The starting design was an antibody Fv set against the MPN domain of UPF0758 protein Clos_1766 from Alkaliphilus oremlandii. Its heavy chain (HC) and light chain (LC) together covered a surface formed mostly by loops, along with a short stretch of strand and parts of nearby helices.

Target sequence: KIKGPDDVSNLLMEEMRYLNKEIFNILLLTTKHDIIAIENISVGSLNASIVHPREVFNRAIKRSSSAIILAHNHPSGDPNPSGEDINITKRLIEAGNIIGISVLDHIIIGDGVYFSMKEHKLI

Starting design: VH: QVQLVQSGAEVKKPGASVKVSCKAFGYTFTDHPIHWVRQAPGQGLEWVGWILTGSGKTNYAQKFQGRVTMTRDTSISTAYMELSRLRSDDTAVYYCARQPGRHTALDIWGQGTMVTVSS VL: DIQMTQSPSSVSASVGDRVTIACRASESVLTLLNWYQQRPGKAPQLLIYAADNLQSGVPSRFSGSGSGTDFTLTINSLQPEDFATYYCQQALKPPYTFGGGTKLEIK

Co-folded model of the target and the binder:
Amino acid sequence: KIKGPDDVSNLLMEEMRYLNKEIFNILLLTTKHDIIAIENISVGSLNASIVHPREVFNRAIKRSSSAIILAHNHPSGDPNPSGEDINITKRLIEAGNIIGISVLDHIIIGDGVYFSMKEHKLI
Amino acid sequence: QVQLVQSGAEVKKPGASVKVSCKAFGYTFTDHPIHWVRQAPGQGLEWVGWILTGSGKTNYAQKFQGRVTMTRDTSISTAYMELSRLRSDDTAVYYCARQPGRHTALDIWGQGTMVTVSS
Amino acid sequence: DIQMTQSPSSVSASVGDRVTIACRASESVLTLLNWYQQRPGKAPQLLIYAADNLQSGVPSRFSGSGSGTDFTLTINSLQPEDFATYYCQQALKPPYTFGGGTKLEIK
Repeated sequence: KIKGPDDVSNLLMEEMRYLNKEIFNILLLTTKHDIIAIENISVGSLNASIVHPREVFNRAIKRSSSAIILAHNHPSGDPNPSGEDINITKRLIEAGNIIGISVLDHIIIGDGVYFSMKEHKLI
Repeated sequence: QVQLVQSGAEVKKPGASVKVSCKAFGYTFTDHPIHWVRQAPGQGLEWVGWILTGSGKTNYAQKFQGRVTMTRDTSISTAYMELSRLRSDDTAVYYCARQPGRHTALDIWGQGTMVTVSS
Repeated sequence: DIQMTQSPSSVSASVGDRVTIACRASESVLTLLNWYQQRPGKAPQLLIYAADNLQSGVPSRFSGSGSGTDFTLTINSLQPEDFATYYCQQALKPPYTFGGGTKLEIK
């Protein structure tokens, strides 16, 4: 069960902190915020064309998800968001609101450190 | 209980190098980047760089690129900053400081190490 | 590099006063702005992180606000131990530059 961004970090940090490519995953959640699955959406540099609502919500709908959390890593080790990270997140939130599957947060994994967009009031 | 303890003051001549140590206590060393910040007498704070203690990756302010090397030894939870080709304007207190896991602030600071460069 | 400008560079105030210190970034740093207090002869101490979050153990008379390029630190009801130098720092991208400092002196 996911109660906050530190739960996501505890789950993903060791798998993602040392990767040499950007990996974009989604955590698919029940209404109680239990994890249904963790699915990879892309490998390589992130942009809006690759991390598209169509791809994300296709996976979420197929799994009957109530909510999702976005997660990706920065190979540099610095978890601070880029402008593109923020834009992608806002676009997915808008789509989720229309579809009825909430995007709860976007967690960026660095080298032992993480950044929660929700916690930093960017979303 | 969480603290950073730095090596003692150094007096150096121009052209020499100095290596300052910063030993961490009370937390998981590899989960918290170490930043180095200096302060010349009577002056403000100047960011020198950071080391990601897990991977060993570094980032240095452009002013110090080519003269500074930051390293760490995870077996003894210690970070190091070495500054070469010292000049008189490198005279400063050098601080190490810890970045916590969930934000990019410096929540724990070492006591500082005075480095004096004089002929 | 993101340039950080603090104003004023110094301020004289009395115990009990309300003091406001400004910090301006040369480009947006989102909410990633930290404030530190440095008492004479001591290492800096974190007061505020991410614009408006009070660090544990810091008295509630300290508060921060702002986003983007313009930030403020406010001290309500100034106490004798608050006479120190205050620094802002942007925390969005390296180099994580500091402002020039604001020295708060007793009137």

Residues are numbered sequentially along each chain, not by an antibody scheme, and those without an HC or LC prefix belong to the target. All structures and binding changes described here were computed, and none was measured experimentally.

CDR-H1 met R17 and V113, while CDR-H2 lay across Y18, D111 and the loop from P75 to D78. CDR-H3 paired its backbone with that of Y114. The LC hydrogen-bonded to D78, N80 and H120, formed a salt bridge with K121, and placed two leucines against I86, F115 and L122. Each candidate was built on and compared with the current lead, initially this design.

Candidate 1 carried HC T104->P in CDR-H3, where the threonine only grazed N80. The mutation was predicted to strengthen binding and was carried forward. The proline lay lightly against N80 and H120, while neighboring HC H103 gained packing with E119 and a hydrogen bond to H120. Because proline restricts the backbone, the benefit may have come from shaping the loop.

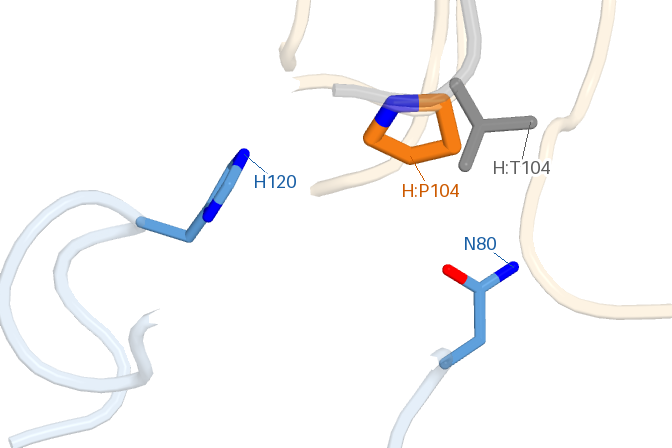
HC T104->P near N80 and H120, with the old side chain in gray, the new one in orange and target residues in blue. Only one of the repeated predictions is pictured each time, with dashes for its possible hydrogen bonds; the text goes by what most predictions agree on, which may be fewer bonds.

Candidate 2 combined HC R102->H in CDR-H3 with LC L33->V in CDR-L1. The arginine had rested on Y114 and formed salt bridges with D6 and E119, whereas the leucine had no consistent target contact. Predicted binding was essentially unchanged, and neither mutation was kept. The histidine lay against Y114 and E119 and hydrogen-bonded to the latter, but HC H103 lost its new contacts and LC L30 left L122. The salt bridges appeared to be dispensable.

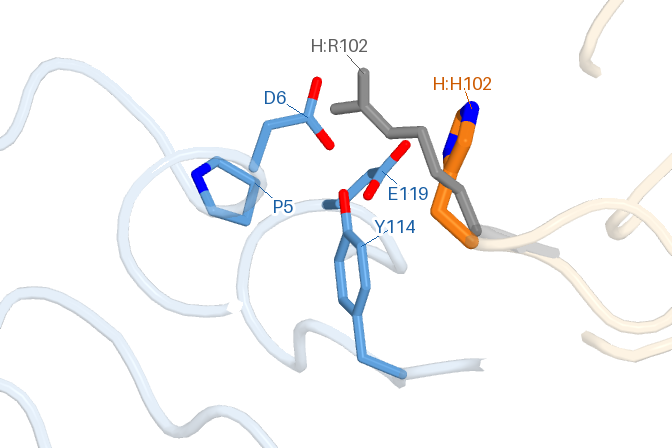
HC R102->H with P5, D6, Y114 and E119.

In candidate 3, HC R102->S replaced the same arginine, with its links to D6, Y114 and E119. The result was a predicted gain, and this became the current lead. Serine still packed against Y114, and HC P104 settled onto F115, although HC H103 gave up its E119 packing and H120 hydrogen bond. A small residue may have let the loop sit better along the strand.

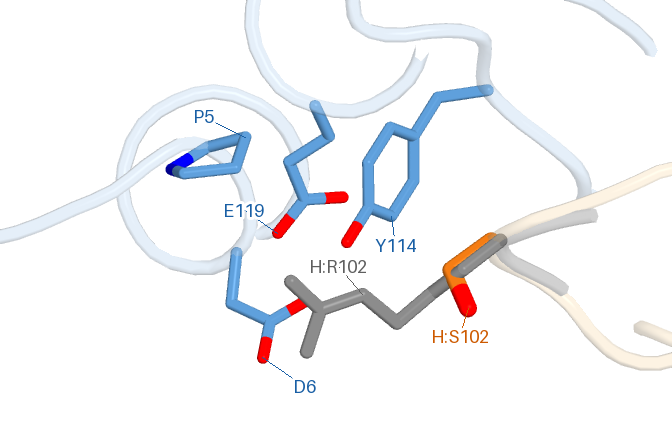
HC R102->S with P5, D6, Y114 and E119.

Candidate 4 introduced LC T31->Y in CDR-L1, where threonine hydrogen-bonded to the H120 backbone. A large predicted loss ruled it out. Tyrosine leaned on K121 without making that bond, and across the interface HC W50 and HC S55 lost their packing with D78 and Y18, respectively. The long aromatic side chain probably could not reproduce a bond suited to a short hydroxyl-bearing one.

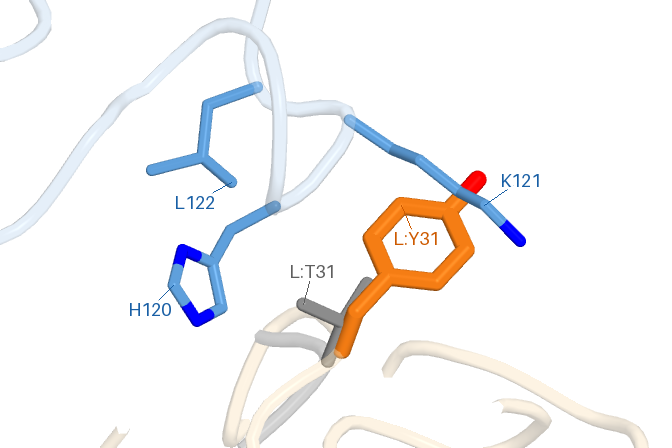
LC T31->Y beside H120, K121 and L122.

Candidate 5 paired HC L52->N in CDR-H2 with LC A91->P in CDR-L3. The leucine had covered G77 and D111, and the alanine backbone had hydrogen-bonded to N80. The pair was predicted to weaken binding severely and was dropped. The complex could not be modelled reliably, so no new contacts could be assigned. Lost nonpolar packing or a proline-distorted CDR-L3 could each have contributed.

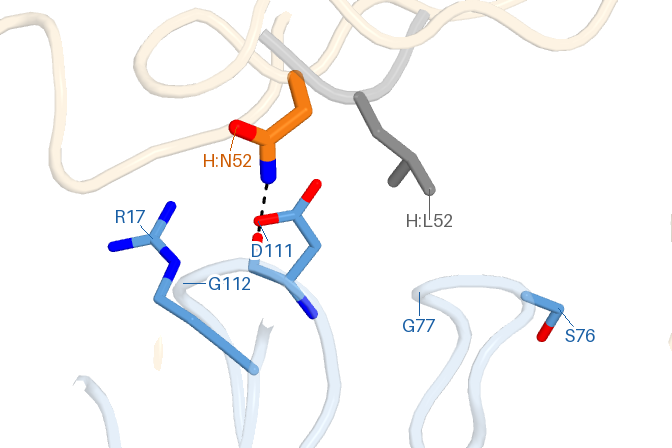
HC L52->N among R17, S76, G77, D111 and G112.

Candidate 6 carried HC D31->Q in CDR-H1 and HC H103->S in CDR-H3. The aspartate had formed a salt bridge with R17 while lying near the like-charged E14, and the histidine had brushed Y114 and H120. Predicted binding fell sharply, so the current lead stood. Both new residues made only marginal contacts, and although HC P104 gained packing with H120, LC L32 lost it and HC S55 left Y18. Removing the salt bridge with little in return may have mattered, but the two effects could not be separated.

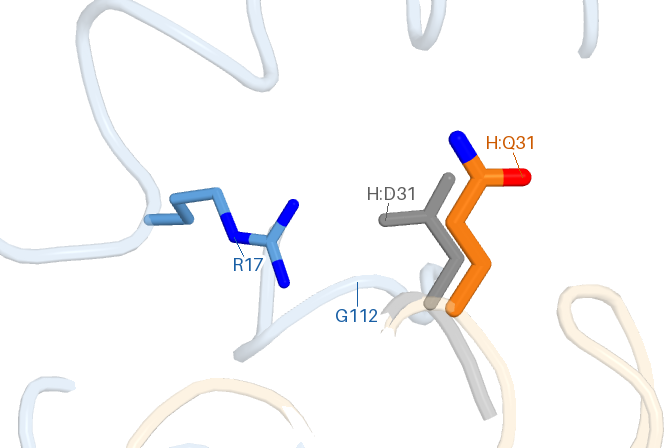
HC D31->Q near R17 and G112.

Candidate 7 made the mutation HC G101->W, at the CDR-H3 residue whose backbone paired with Y114. It brought a predicted loss and was set aside. Tryptophan preserved the backbone bond and added packing with S9, N10, M13, V113 and Y114, while HC S55 lost Y18. The extra contacts did not help, perhaps because accommodating the rigid ring disturbed the fit elsewhere.

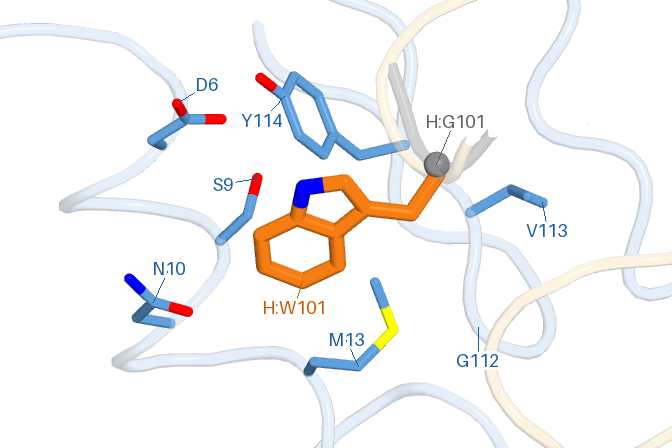
HC G101->W among D6, S9, N10, M13, G112, V113 and Y114.

Two prolines were replaced in candidate 8, through HC P33->I in CDR-H1 and HC P100->D in CDR-H3. The first had packed against V113, which the second only skimmed. The predicted loss was large, and both mutations were discarded. No dependable binding geometry emerged. A bulkier residue against V113, or a negative charge beside that nonpolar side chain, might have been responsible.

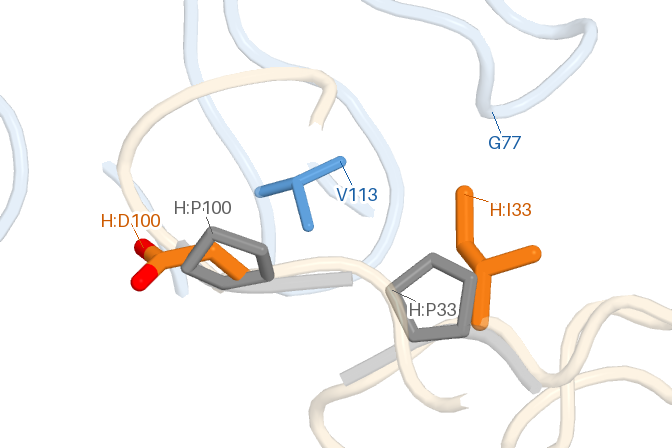
HC P33->I and HC P100->D with G77 and V113.

Candidate 9 joined HC G101->R in CDR-H3 to LC L92->S in CDR-L3. Both original residues had hydrogen-bonded through their backbones, to Y114 and N80 respectively. Together the mutations were predicted to strengthen binding, and both entered the current lead. The two bonds persisted, and no new contact explained the gain. A flexible, positive arginine may have suited the vicinity of D6, or serine may have usefully replaced a leucine that did little packing, but neither was tested alone.

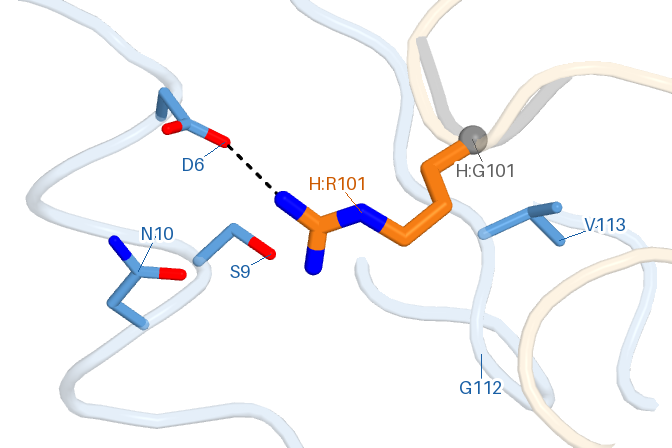
HC G101->R among D6, S9, N10, G112 and V113.

Candidate 10 contained LC A50->H in CDR-L2 and LC A91->S in CDR-L3. The first alanine had just reached H120, and the second had made a backbone hydrogen bond to N80. Binding was predicted to weaken, and the pair was not retained. Histidine packed against and hydrogen-bonded to H120, and serine kept the N80 bond, but HC W50 came off D78 and HC P104 off F115. Enlarging these LC residues may have displaced the HC.

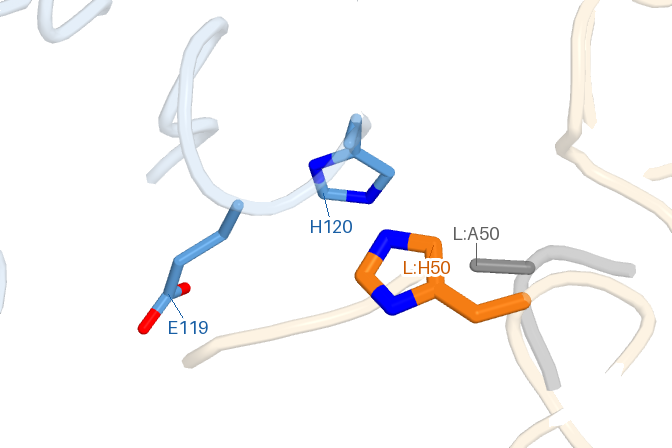
LC A50->H beside E119 and H120.

In candidate 11, LC L30->I altered the CDR-L1 leucine that rested on L122. There was no appreciable predicted change, and leucine stayed. Isoleucine maintained the L122 contact, though LC L32 lost its packing with H120. This nonpolar patch seemed to accept either shape.

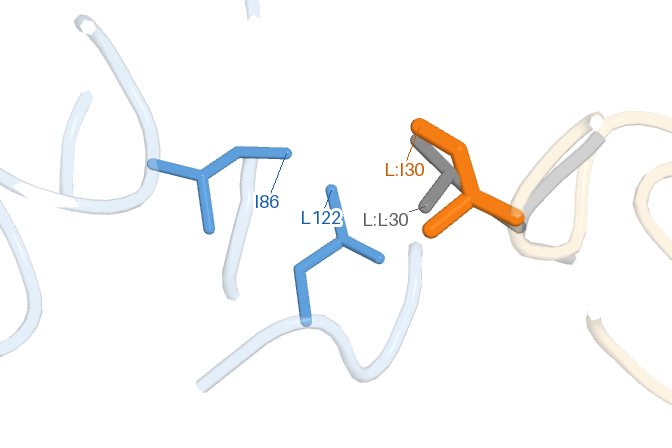
LC L30->I with I86 and L122.

Candidate 12 carried HC K57->H in CDR-H2, where lysine donated a hydrogen bond to the P75 backbone. Predicted binding was comparable, leaving the current lead in place. Histidine bonded to the S76 backbone instead, and HC S55 lost its packing with Y18. One hydrogen bond to this target loop apparently substituted for another.

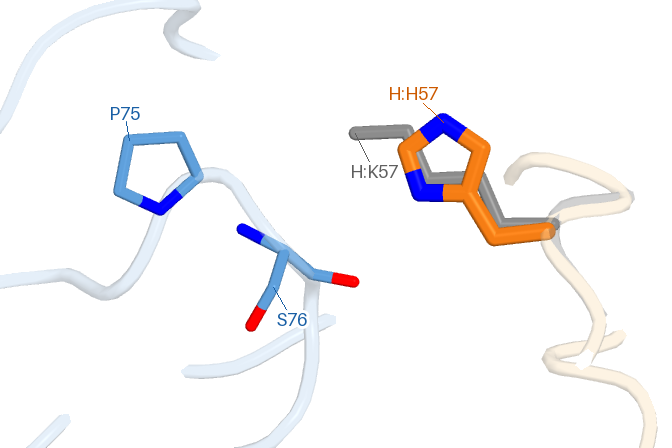
HC K57->H beside P75 and S76.

Candidate 13 applied HC D31->W to the aspartate that paired with R17 close to E14. The mutation was predicted to be neutral and was not kept. Tryptophan packed against M13. That contact, with relief of the repulsion from E14, may have offset the missing salt bridge, which suggested that losing the bridge did not by itself explain candidate 6.

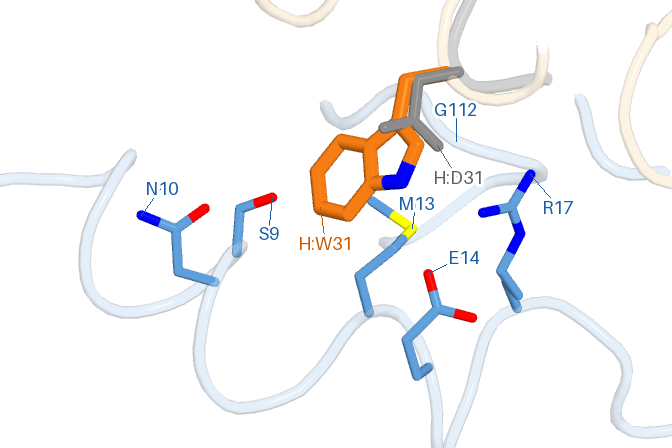
HC D31->W among S9, N10, M13, E14, R17 and G112.

Candidate 14 introduced HC H103->R, where histidine made glancing contact with Y114 and H120. Predicted binding hardly moved, and histidine was retained. Arginine touched the same residues just as lightly, consistent with a peripheral role. A new hydrogen bond from HC R101 to N10 brought no evident benefit.

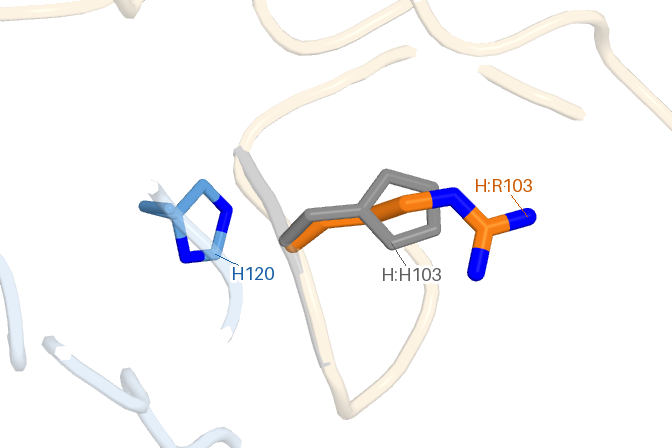
HC H103->R near H120.

In candidate 15, HC K57->E reversed the charge of the lysine bonded to the P75 backbone. This gave a predicted loss and was rejected. Glutamate found no lasting contact, and the packing of HC W50 with D78 and HC S55 with Y18 disappeared. Unlike lysine or histidine, a carboxylate cannot donate a hydrogen bond to a backbone carbonyl, which probably loosened CDR-H2.

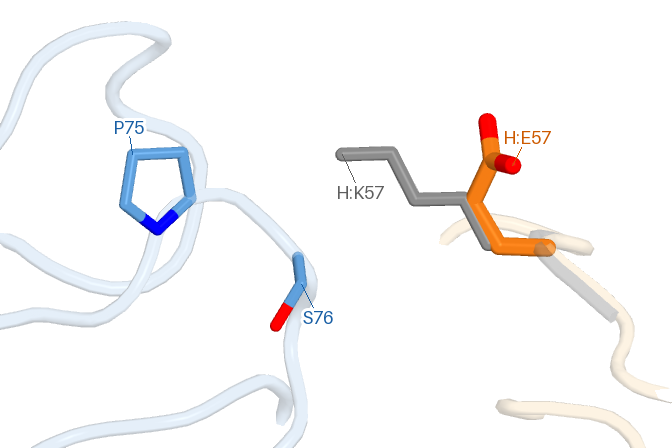
HC K57->E beside P75 and S76.

Candidate 16 combined HC K57->R, again at the partner of P75, with HC P100->A, at the proline skimming V113. It was predicted to bind about as well as the current lead and did not replace it. Arginine preserved the P75 bond and added packing with S76, alanine remained at the edge of V113, and HC S55 left Y18. The result fitted a preference for a hydrogen-bond donor at HC position 57.

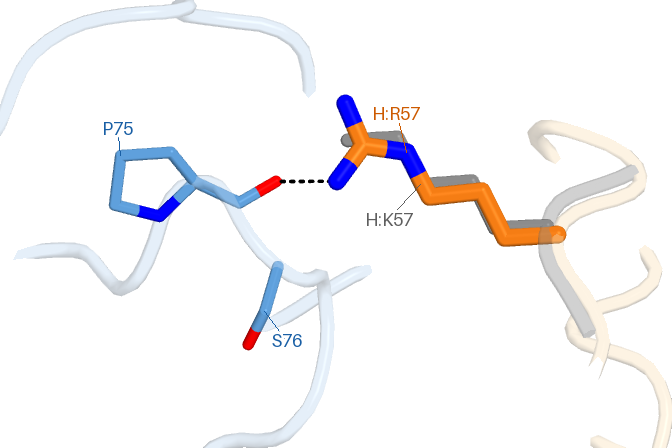
HC K57->R beside P75 and S76.

Candidate 17 carried HC P33->V and HC P104->L, replacing prolines that lay against V113 and F115, respectively. The combination was predicted to weaken binding, and both prolines stayed. Each new side chain kept its partner, while HC D31 reached G112 and LC Y96 bonded to N80. However, HC L52 lost D111, HC S55 lost Y18, and LC A91 lost its N80 bond. One or both prolines probably supplied a loop shape that nonpolar bulk could not replace.

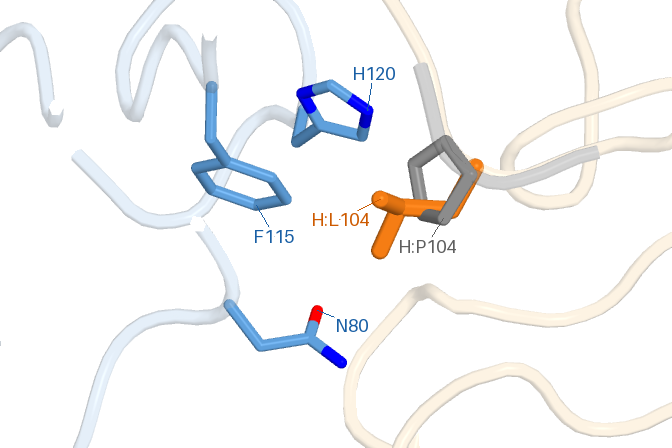
HC P104->L with N80, F115 and H120.

Candidate 18 placed LC N53->D in CDR-L2, where asparagine had only slight contact with K121. Predicted binding stayed level, so the mutation was not adopted. Aspartate formed a salt bridge with K121, and HC S55 lost its Y18 packing. Since LC D52 already paired with that lysine, a second acid may have had little to add.

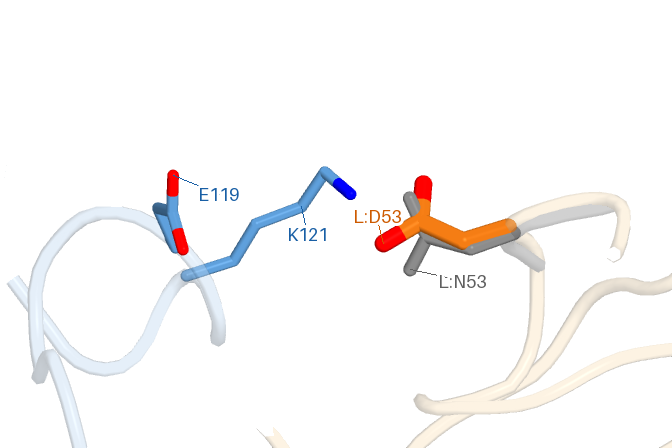
LC N53->D near E119 and K121.

Candidate 19 made the mutation HC P100->K at the proline bordering V113. No clear change in binding was predicted, and the current lead was kept. Lysine also scarcely reached V113. HC H103 regained contacts with E119 and H120, while HC W50, HC S55 and HC P104 lost packing, and these shifts may have cancelled.

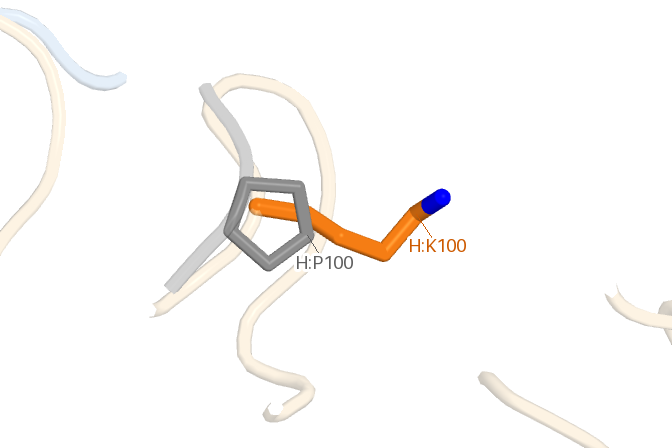
HC P100->K, with no target residue close enough to be drawn.

The best design overall was candidate 9, which carried HC G101->R, HC R102->S, HC T104->P and LC L92->S. It showed a large predicted gain over the starting design, and its interface was modelled with confidence.

Final design: VH: QVQLVQSGAEVKKPGASVKVSCKAFGYTFTDHPIHWVRQAPGQGLEWVGWILTGSGKTNYAQKFQGRVTMTRDTSISTAYMELSRLRSDDTAVYYCARQPRSHPALDIWGQGTMVTVSS VL: DIQMTQSPSSVSASVGDRVTIACRASESVLTLLNWYQQRPGKAPQLLIYAADNLQSGVPSRFSGSGSGTDFTLTINSLQPEDFATYYCQQASKPPYTFGGGTKLEIK

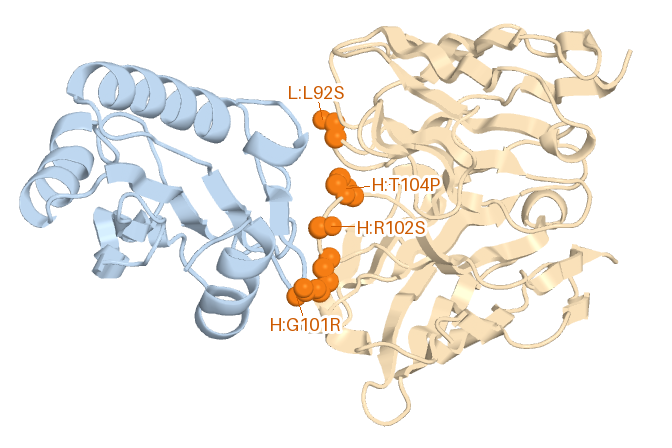
The whole final complex, with the target in pale blue, the binder in pale orange and side chains that differ from the start as orange spheres.

Taken together, the predictions favored a CDR-H3 fitted to the strand at Y114 and F115, with a backbone hydrogen bond from HC position 101, a small serine at HC position 102 and proline at HC position 104. HC R101 and LC S92 were supported only as a pair. Around this center, they favored hydrogen bonds to the target backbone, from the short LC T31 and from a donor such as lysine, arginine or histidine at HC position 57. The best design also kept HC P33 against V113, HC L52 against G77 and D111, and the backbone of LC A91 bonded to N80, although these positions were changed only in double mutants. Leucine or isoleucine served at LC position 30, and aspartate or tryptophan at HC position 31.

The predictions argued against tyrosine at LC position 31, tryptophan at HC position 101 and an acid at HC position 57. They also disfavored the paired mutations that replaced HC P33 or LC A91, and HC D31->Q together with HC H103->S. Extra packing or another salt bridge did not reliably produce a predicted gain, and preserving the fit of all the loops together appeared to matter more.